Q: The target is a DUF3310 domain-containing protein, with this sequence: MMAELAAPATQGPQGPRKHAHYHKPCPYPSIDVYRVLELFNVVDPCIQHAVKKLLVAGGRGQKDITKDIQESIDTLIRWQEMRAEETR

The starting minibinder is: MDDKEIAKLLKEAGKLLKEAIPDQNKNLSDKEGKEKIKALRDLFADVFGEGFSKEQQKAFAEAMS

The two are predicted to dock like this:
């Protein structure tokens, strides 16, 4: 409901920066996905899933990176299909 | 796991996301929508810095611009 946080995802080099790519137990990574979805008003399930997968792909080693990116693409394509169904 | 393939996939994901995010924010002005896309792009650039090469990050960022 409150959107006065301004540029909440990246505030420059202070505070949040000490945890910008924080390891698993850090305040930022534990809420990165949900904070991103909330801050950008992403409510569509397909778009939420796609954003989550891209954030996860960026935060890991390369083990599953292609799979995560492809799943994001597939999900966004599904989003496009659902929107196309609405205009028929 | 090919670096070029990852860049290609990130480019495709970025193009789709650029289309999808404004739809989620269609009550915003064009200026506000562009600011949201830029903010999301900048967030991904920060997150991607550990996991992707600069070429791969550029592919995503340009697709979202």
């Amino acid at each position: 409901m409150m959107a006065e946080l301004a540029a909440p995802a990246t505030q420059g080099p202070q505070g949040p920066r000490k945890h910008a790519h924080y390891h698993k137990p850090c305040p930022y990574p534990s809420i990165d996905v949900y904070r991103v979805l909330e801050l950008f008003n992403v409510v569509d399930p397909c778009i939420q899933h796609a954003v989550k997968k891209l954030l996860v792909a960026g935060g890991r080693g390369q083990k599953d990176i292609t799979k995560d990116i492809q799943e994001s693409i597939d999900t966004l394509i599904r989003w496009q299909e659902m929107r196309a169904e609405e205009t028929r | 796991m090919d670096d070029k393939e990852i860049a290609k996939l990130l480019k495709e994901a970025g193009k789709l996301l650029k289309e999808a995010i404004p739809d989620q924010n269609k009550n915003l002005s064009d200026k506000e929508g562009k600011e949201k896309i830029k903010a999301l792009r900048d967030l991904f650039a920060d997150v991607f810095g550990e996991g992707f090469s600069k070429e791969q990050q550029k592919a995503f960022a340009e697709a979202m611009s």

All structures and effects of edits discussed here are inferred from computational predictions, not measured.

The first step is F44M, in the binder's second helix. What happens?

A: It is predicted to be damaging. F44 rests against the target's L54 and L55, and with methionine there the binder cannot be placed with confidence. A flexible chain may cover those leucines less well than a broad, rigid ring. The starting design remains the template, the best design so far, on which each step builds.

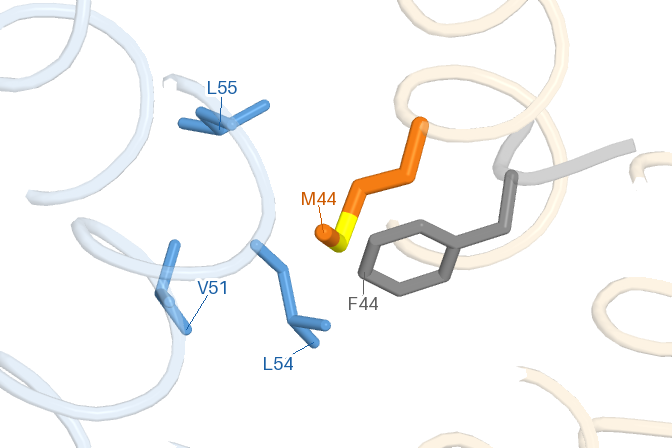
F44M is shown with the old side chain in gray, the new one in orange, and target residues V51, L54 and L55 in blue. These views use one predicted model apiece and draw its polar contacts as dashes; a bond that most other predictions lack is treated as absent in the text.

Q: What about A20E, in the first helix?

A: This variant is predicted to bind more weakly. A20 nestles against the target's I47 and W79, whereas the glutamate variant has no reliable pose. That nonpolar spot probably suits a methyl group better than a longer, charged side chain.

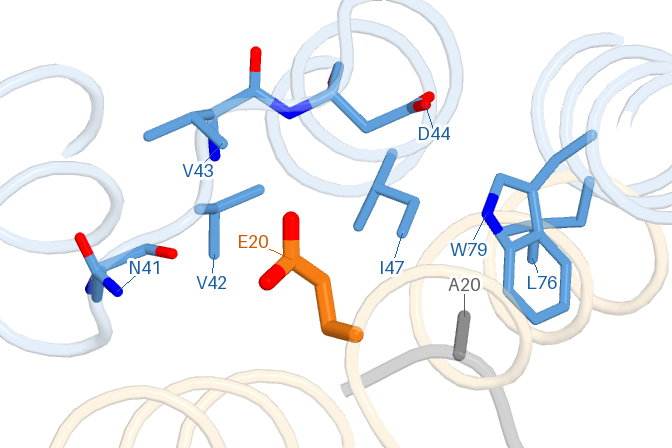
A20E is laid onto the template's pose, near target residues D44, I47, L76 and W79.

Q: How does L10R/F44L fare, with an edit in each of those helices?

A: The pair is predicted to be damaging. In the template, L10 touches the target's I69 and F44 covers its L54 and L55; the variant's placement is uncertain. Adding charge at a hydrophobic contact could be responsible, as could losing the ring.

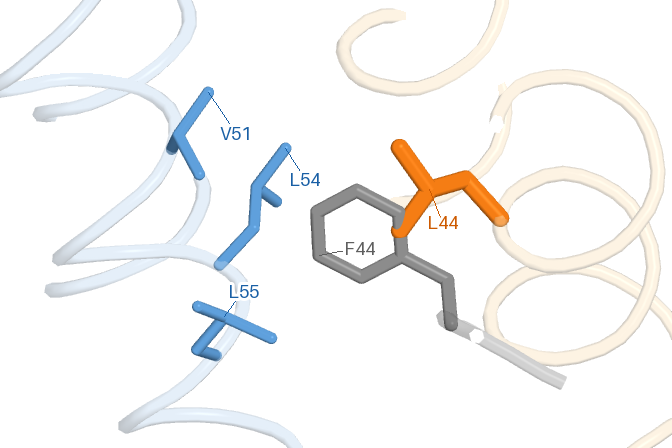
F44L is overlaid on the template's pose beside target residues V51, L54 and L55.

Q: What does K36Y do in the second helix?

A: It is predicted to be advantageous, and this design becomes the template. K36 lay against the target's F40 and hydrogen-bonded to the backbone of its L39. Tyrosine keeps the F40 contact and bonds to the backbone of F40 instead. An aromatic ring with a hydroxyl plausibly suits a site offering both another ring and an exposed backbone. Elsewhere, the binder's F48 and F52 lose touch with the target's G58.

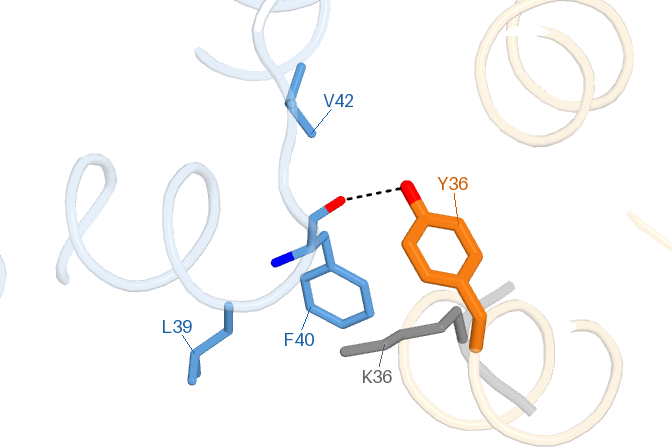
K36Y appears with target residues L39, F40 and V42.

Q: And L10T/A13M, both in the first helix?

A: That design is predicted to bind far more weakly than the new template. L10 meets the target's I69, and A13 sits against its L54 and I73, but no dependable arrangement emerges after the edits. Threonine offers less hydrophobic surface and methionine may crowd the alanine's space, though their effects cannot be separated.

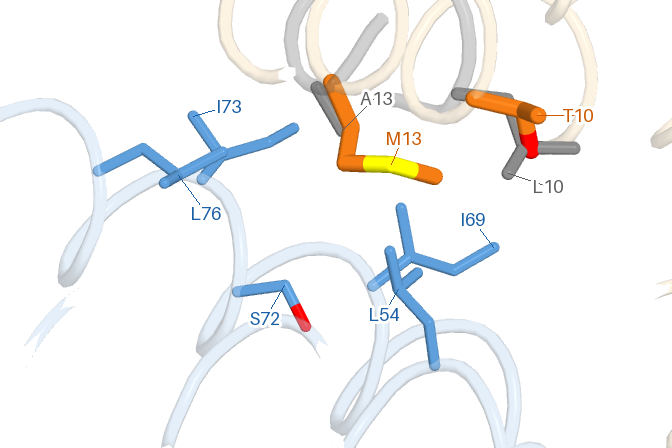
L10T/A13M is shown among target residues L54, I69, I73 and L76.

Q: What comes of L16I, further along that helix?

A: The swap is predicted to be damaging. Leucine contacts the target's I73 and L76, while isoleucine keeps L76 and trades I73 for Q80. New contacts elsewhere, from the binder's E19 to the target's W79 and from the binder's G51 and F52 to the target's G58, do not compensate. The two side chains are the same size, so where they branch seems to matter.

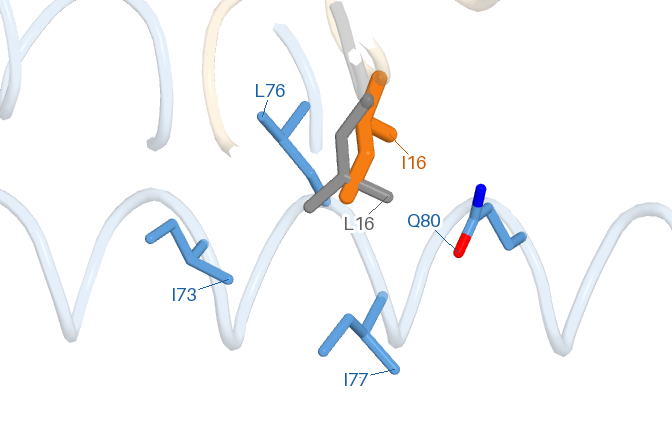
L16I is drawn beside target residues I73, L76, I77 and Q80.

Q: The next step is Q24K/E50T, in the first and second helices. What is the result?

A: It is predicted to be severely damaging. Q24 hydrogen-bonds to the target's backbone at N41 and D44 and lies against its V42, V43 and I47, while E50 has no steady partner. The variant lacks a trustworthy pose. Lysine cannot both donate and accept hydrogen bonds as glutamine's amide does, which makes Q24K the likelier cause, although it is not isolated here.

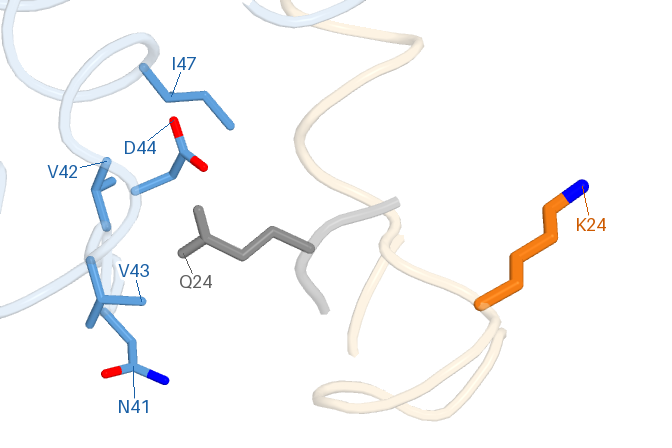
Q24K is superimposed on the template's pose, with target residues N41 through D44 and I47.

Q: How does A20L turn out in the first helix?

A: This design is predicted to bind much more weakly. Alanine's fit against the target's I47 and W79 gives way to an unresolved binding position. Since both glutamate and the nonpolar leucine do poorly here, limited room is a better explanation than charge alone.

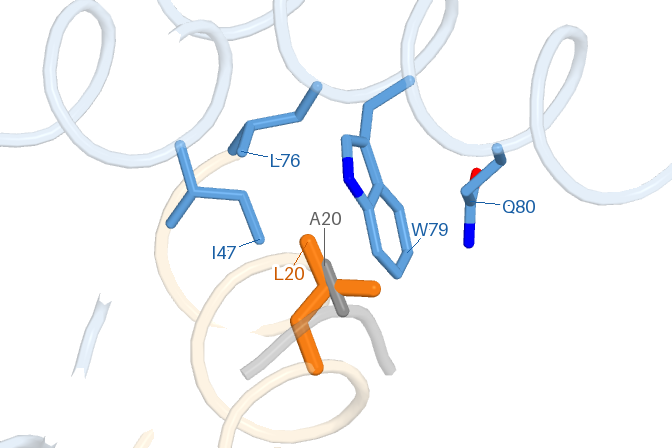
A20L is shown with target residues I47, L76, W79 and Q80.

Q: What about L9F/Q24Y, toward opposite ends of that helix?

A: Together they are predicted to be highly damaging. L9 leans on the target's T66, I69 and I73, and Q24 bonds to the target loop running from N41 to D44. With both replaced, no convincing complex is modelled. Either ring might be too bulky, and tyrosine also gives up the amide.

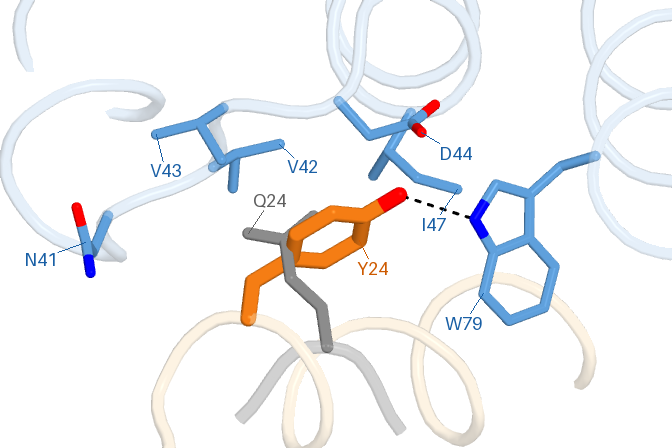
Q24Y appears alongside target residues N41 through D44, I47 and W79.

Q: What happens with F52H, in the loop after the second helix?

A: It is predicted to be tolerated, with essentially no change, and the template keeps F52. Phenylalanine rests on the target's A57, I65 and I69, whereas histidine only grazes A57, G58 and I65. The contacts do not explain why this thinner packing costs so little.

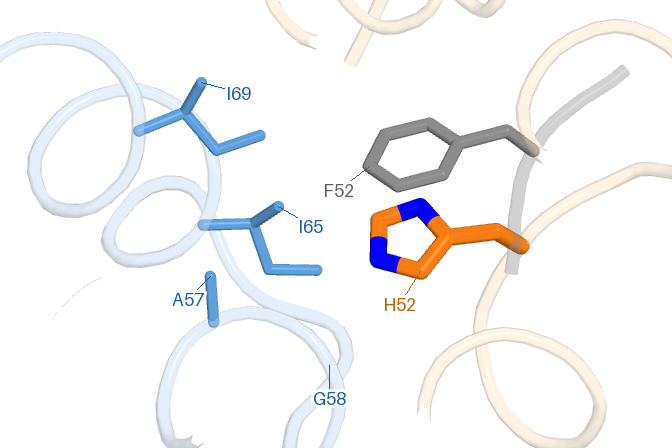
F52H is drawn with target residues A57, G58, I65 and I69.

Q: And A13F, back in the first helix?

A: Far weaker binding is predicted. A13 tucks against the target's L54 and I73, and the phenylalanine variant cannot be positioned reliably. The helices probably approach too closely here for a large side chain, which also fits the earlier step containing A13M.

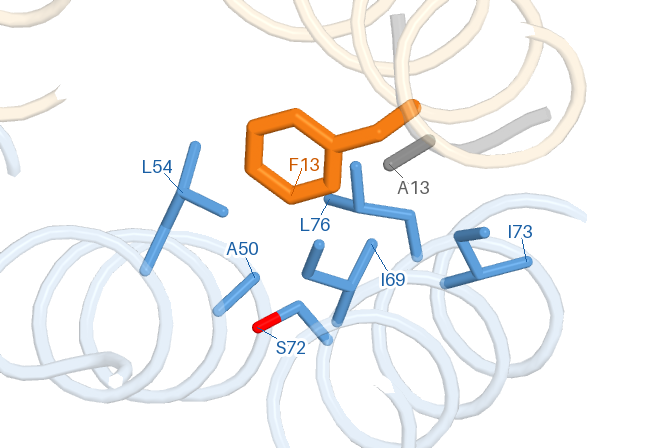
A13F is shown amid target residues A50, L54, I69, I73 and L76.

Q: What is the effect of Y36F/A39G, both in the second helix?

A: The combination is predicted to be damaging. Phenylalanine still touches the target's F40 but has no hydroxyl to bond to its backbone. A39 also lay against F40, and glycine only brushes that residue and the target's H23. The binder's F52 regains contact with the target's G58. The lost hydrogen bond, the lost methyl group or both could account for the decline.

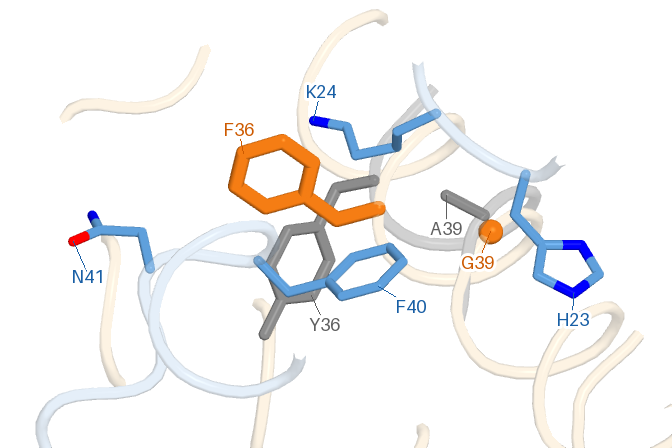
Y36F/A39G is shown with the old binder laid onto the new pose, near target residues H23, K24, F40 and N41.

Q: How about Q24D/E50G, in the first and second helices?

A: This variant is predicted to bind more weakly. Aspartate keeps none of glutamine's steady contacts with the target's N41 to D44 loop or I47, perhaps because it is shorter and its charged side chain cannot donate a hydrogen bond. Binder position 50 has no lasting contact before or after, though glycine could loosen the helix, so the blame may be shared. The binder's F52 again picks up the target's G58.

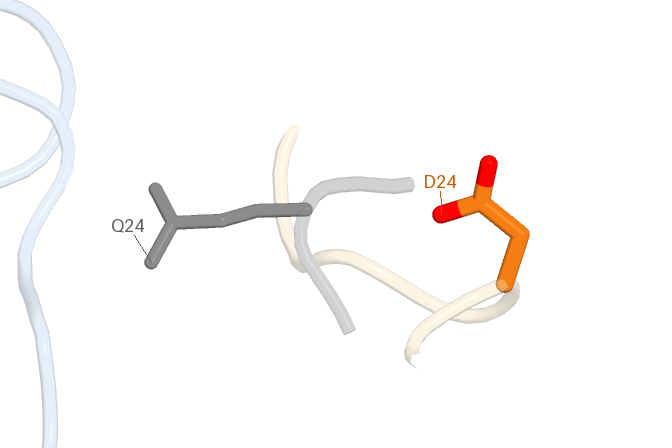
Q24D is shown with the old binder laid onto the new pose and no target residue near enough to draw.

Q: What does L16P/Y36K do in those same two helices?

A: It is predicted to be very damaging. L16 contacts the target's I73 and L76, and Y36 engages its F40; the variant's binding position is left in doubt. Y36K undoes the earlier gain, and proline probably adds to the loss by distorting the first helix, since it lacks the backbone hydrogen that helical bonding needs.

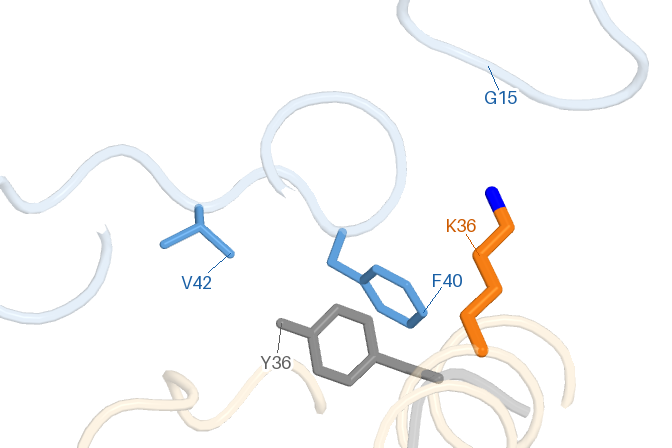
Y36K is laid onto the template's pose, with target residues G15, F40 and V42.

Q: What about F44S, in the second helix?

A: With serine, the design is predicted to bind much more weakly. The ring that covered the target's L54 and L55 is gone, and no credible pose remains. Small, polar serine costs more than methionine did on the earlier template, suggesting that this patch needs hydrophobic bulk.

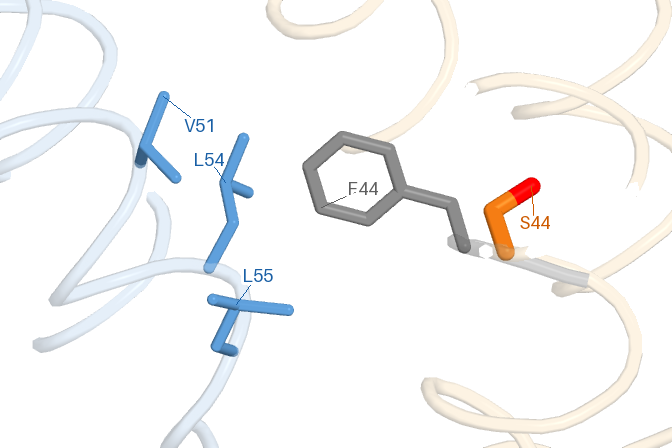
F44S is overlaid on the template's pose next to target residues V51, L54 and L55.

Q: And A39G/G51R, both in the second helix?

A: This pair is predicted to be strongly advantageous, and both edits enter the template. G51 had no steady contact in the previous template, but arginine lies along the target's Y28, G58 and G59 and hydrogen-bonds to its backbone at L55 and A57. A long side chain tipped with hydrogen-bond donors suits the end of a target helix, where backbone carbonyls are often exposed.

Meanwhile, G39 only skims the target's F40, against which alanine rested. The binder's N25 gains a hydrogen bond to the F40 backbone, and its Q24 now bonds to the target's N41 through its own backbone. Arginine looks the likelier source of the gain, but neither edit is tested alone.

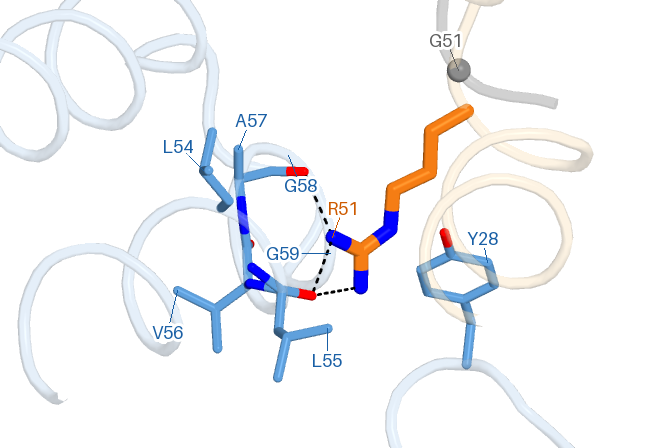
G51R is drawn with target residues Y28, L55, A57, G58 and G59.

Q: Which design is best overall?

A: The one carrying K36Y/A39G/G51R, which has a confidently modelled interface and is predicted to bind far more tightly than the start. Its sequence is: MDDKEIAKLLKEAGKLLKEAIPDQNKNLSDKEGKEYIKGLRDLFADVFGERFSKEQQKAFAEAMS

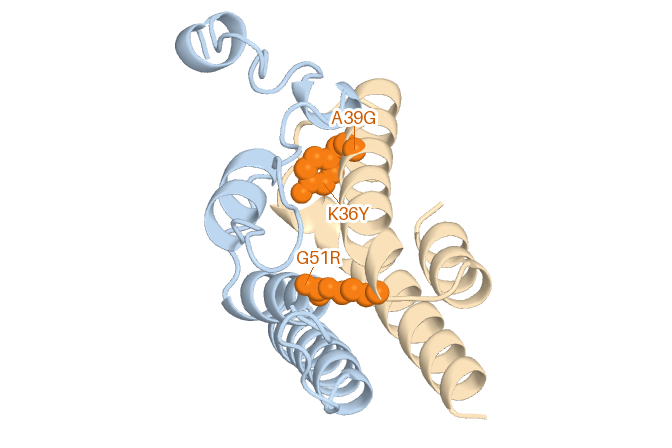
The whole final complex shows the target in pale blue and the binder in pale orange, with side chains that differ from the start as orange spheres.

Q: What does this target want from a binder?

A: The predictions favor a closely fitted hydrophobic face bordered by hydrogen bonds to the target's backbone. On the binder's first helix, that means small alanines at 13, against the target's L54 and I73, and at 20, against its I47 and W79. Leucine is preferred to isoleucine at 16. The binder's L9 and L10 extend this face, though they are changed only alongside other edits. On the second helix, phenylalanine is favored at 44 to cover the target's L54 and L55.

Around that core, the favored design reaches the target's backbone with glutamine at 24 near V43 and D44, tyrosine at 36 beside F40, and arginine at 51 by L55 and A57. Binder position 52 accepts histidine as well as phenylalanine, while the value of glycine at 39 is unresolved.

The predictions argue against larger side chains at 13 or 20 and against giving up the ring at 44. Less directly, through paired edits, they also discourage replacing the amide at 24, putting polar residues at 10, and placing proline within the first helix.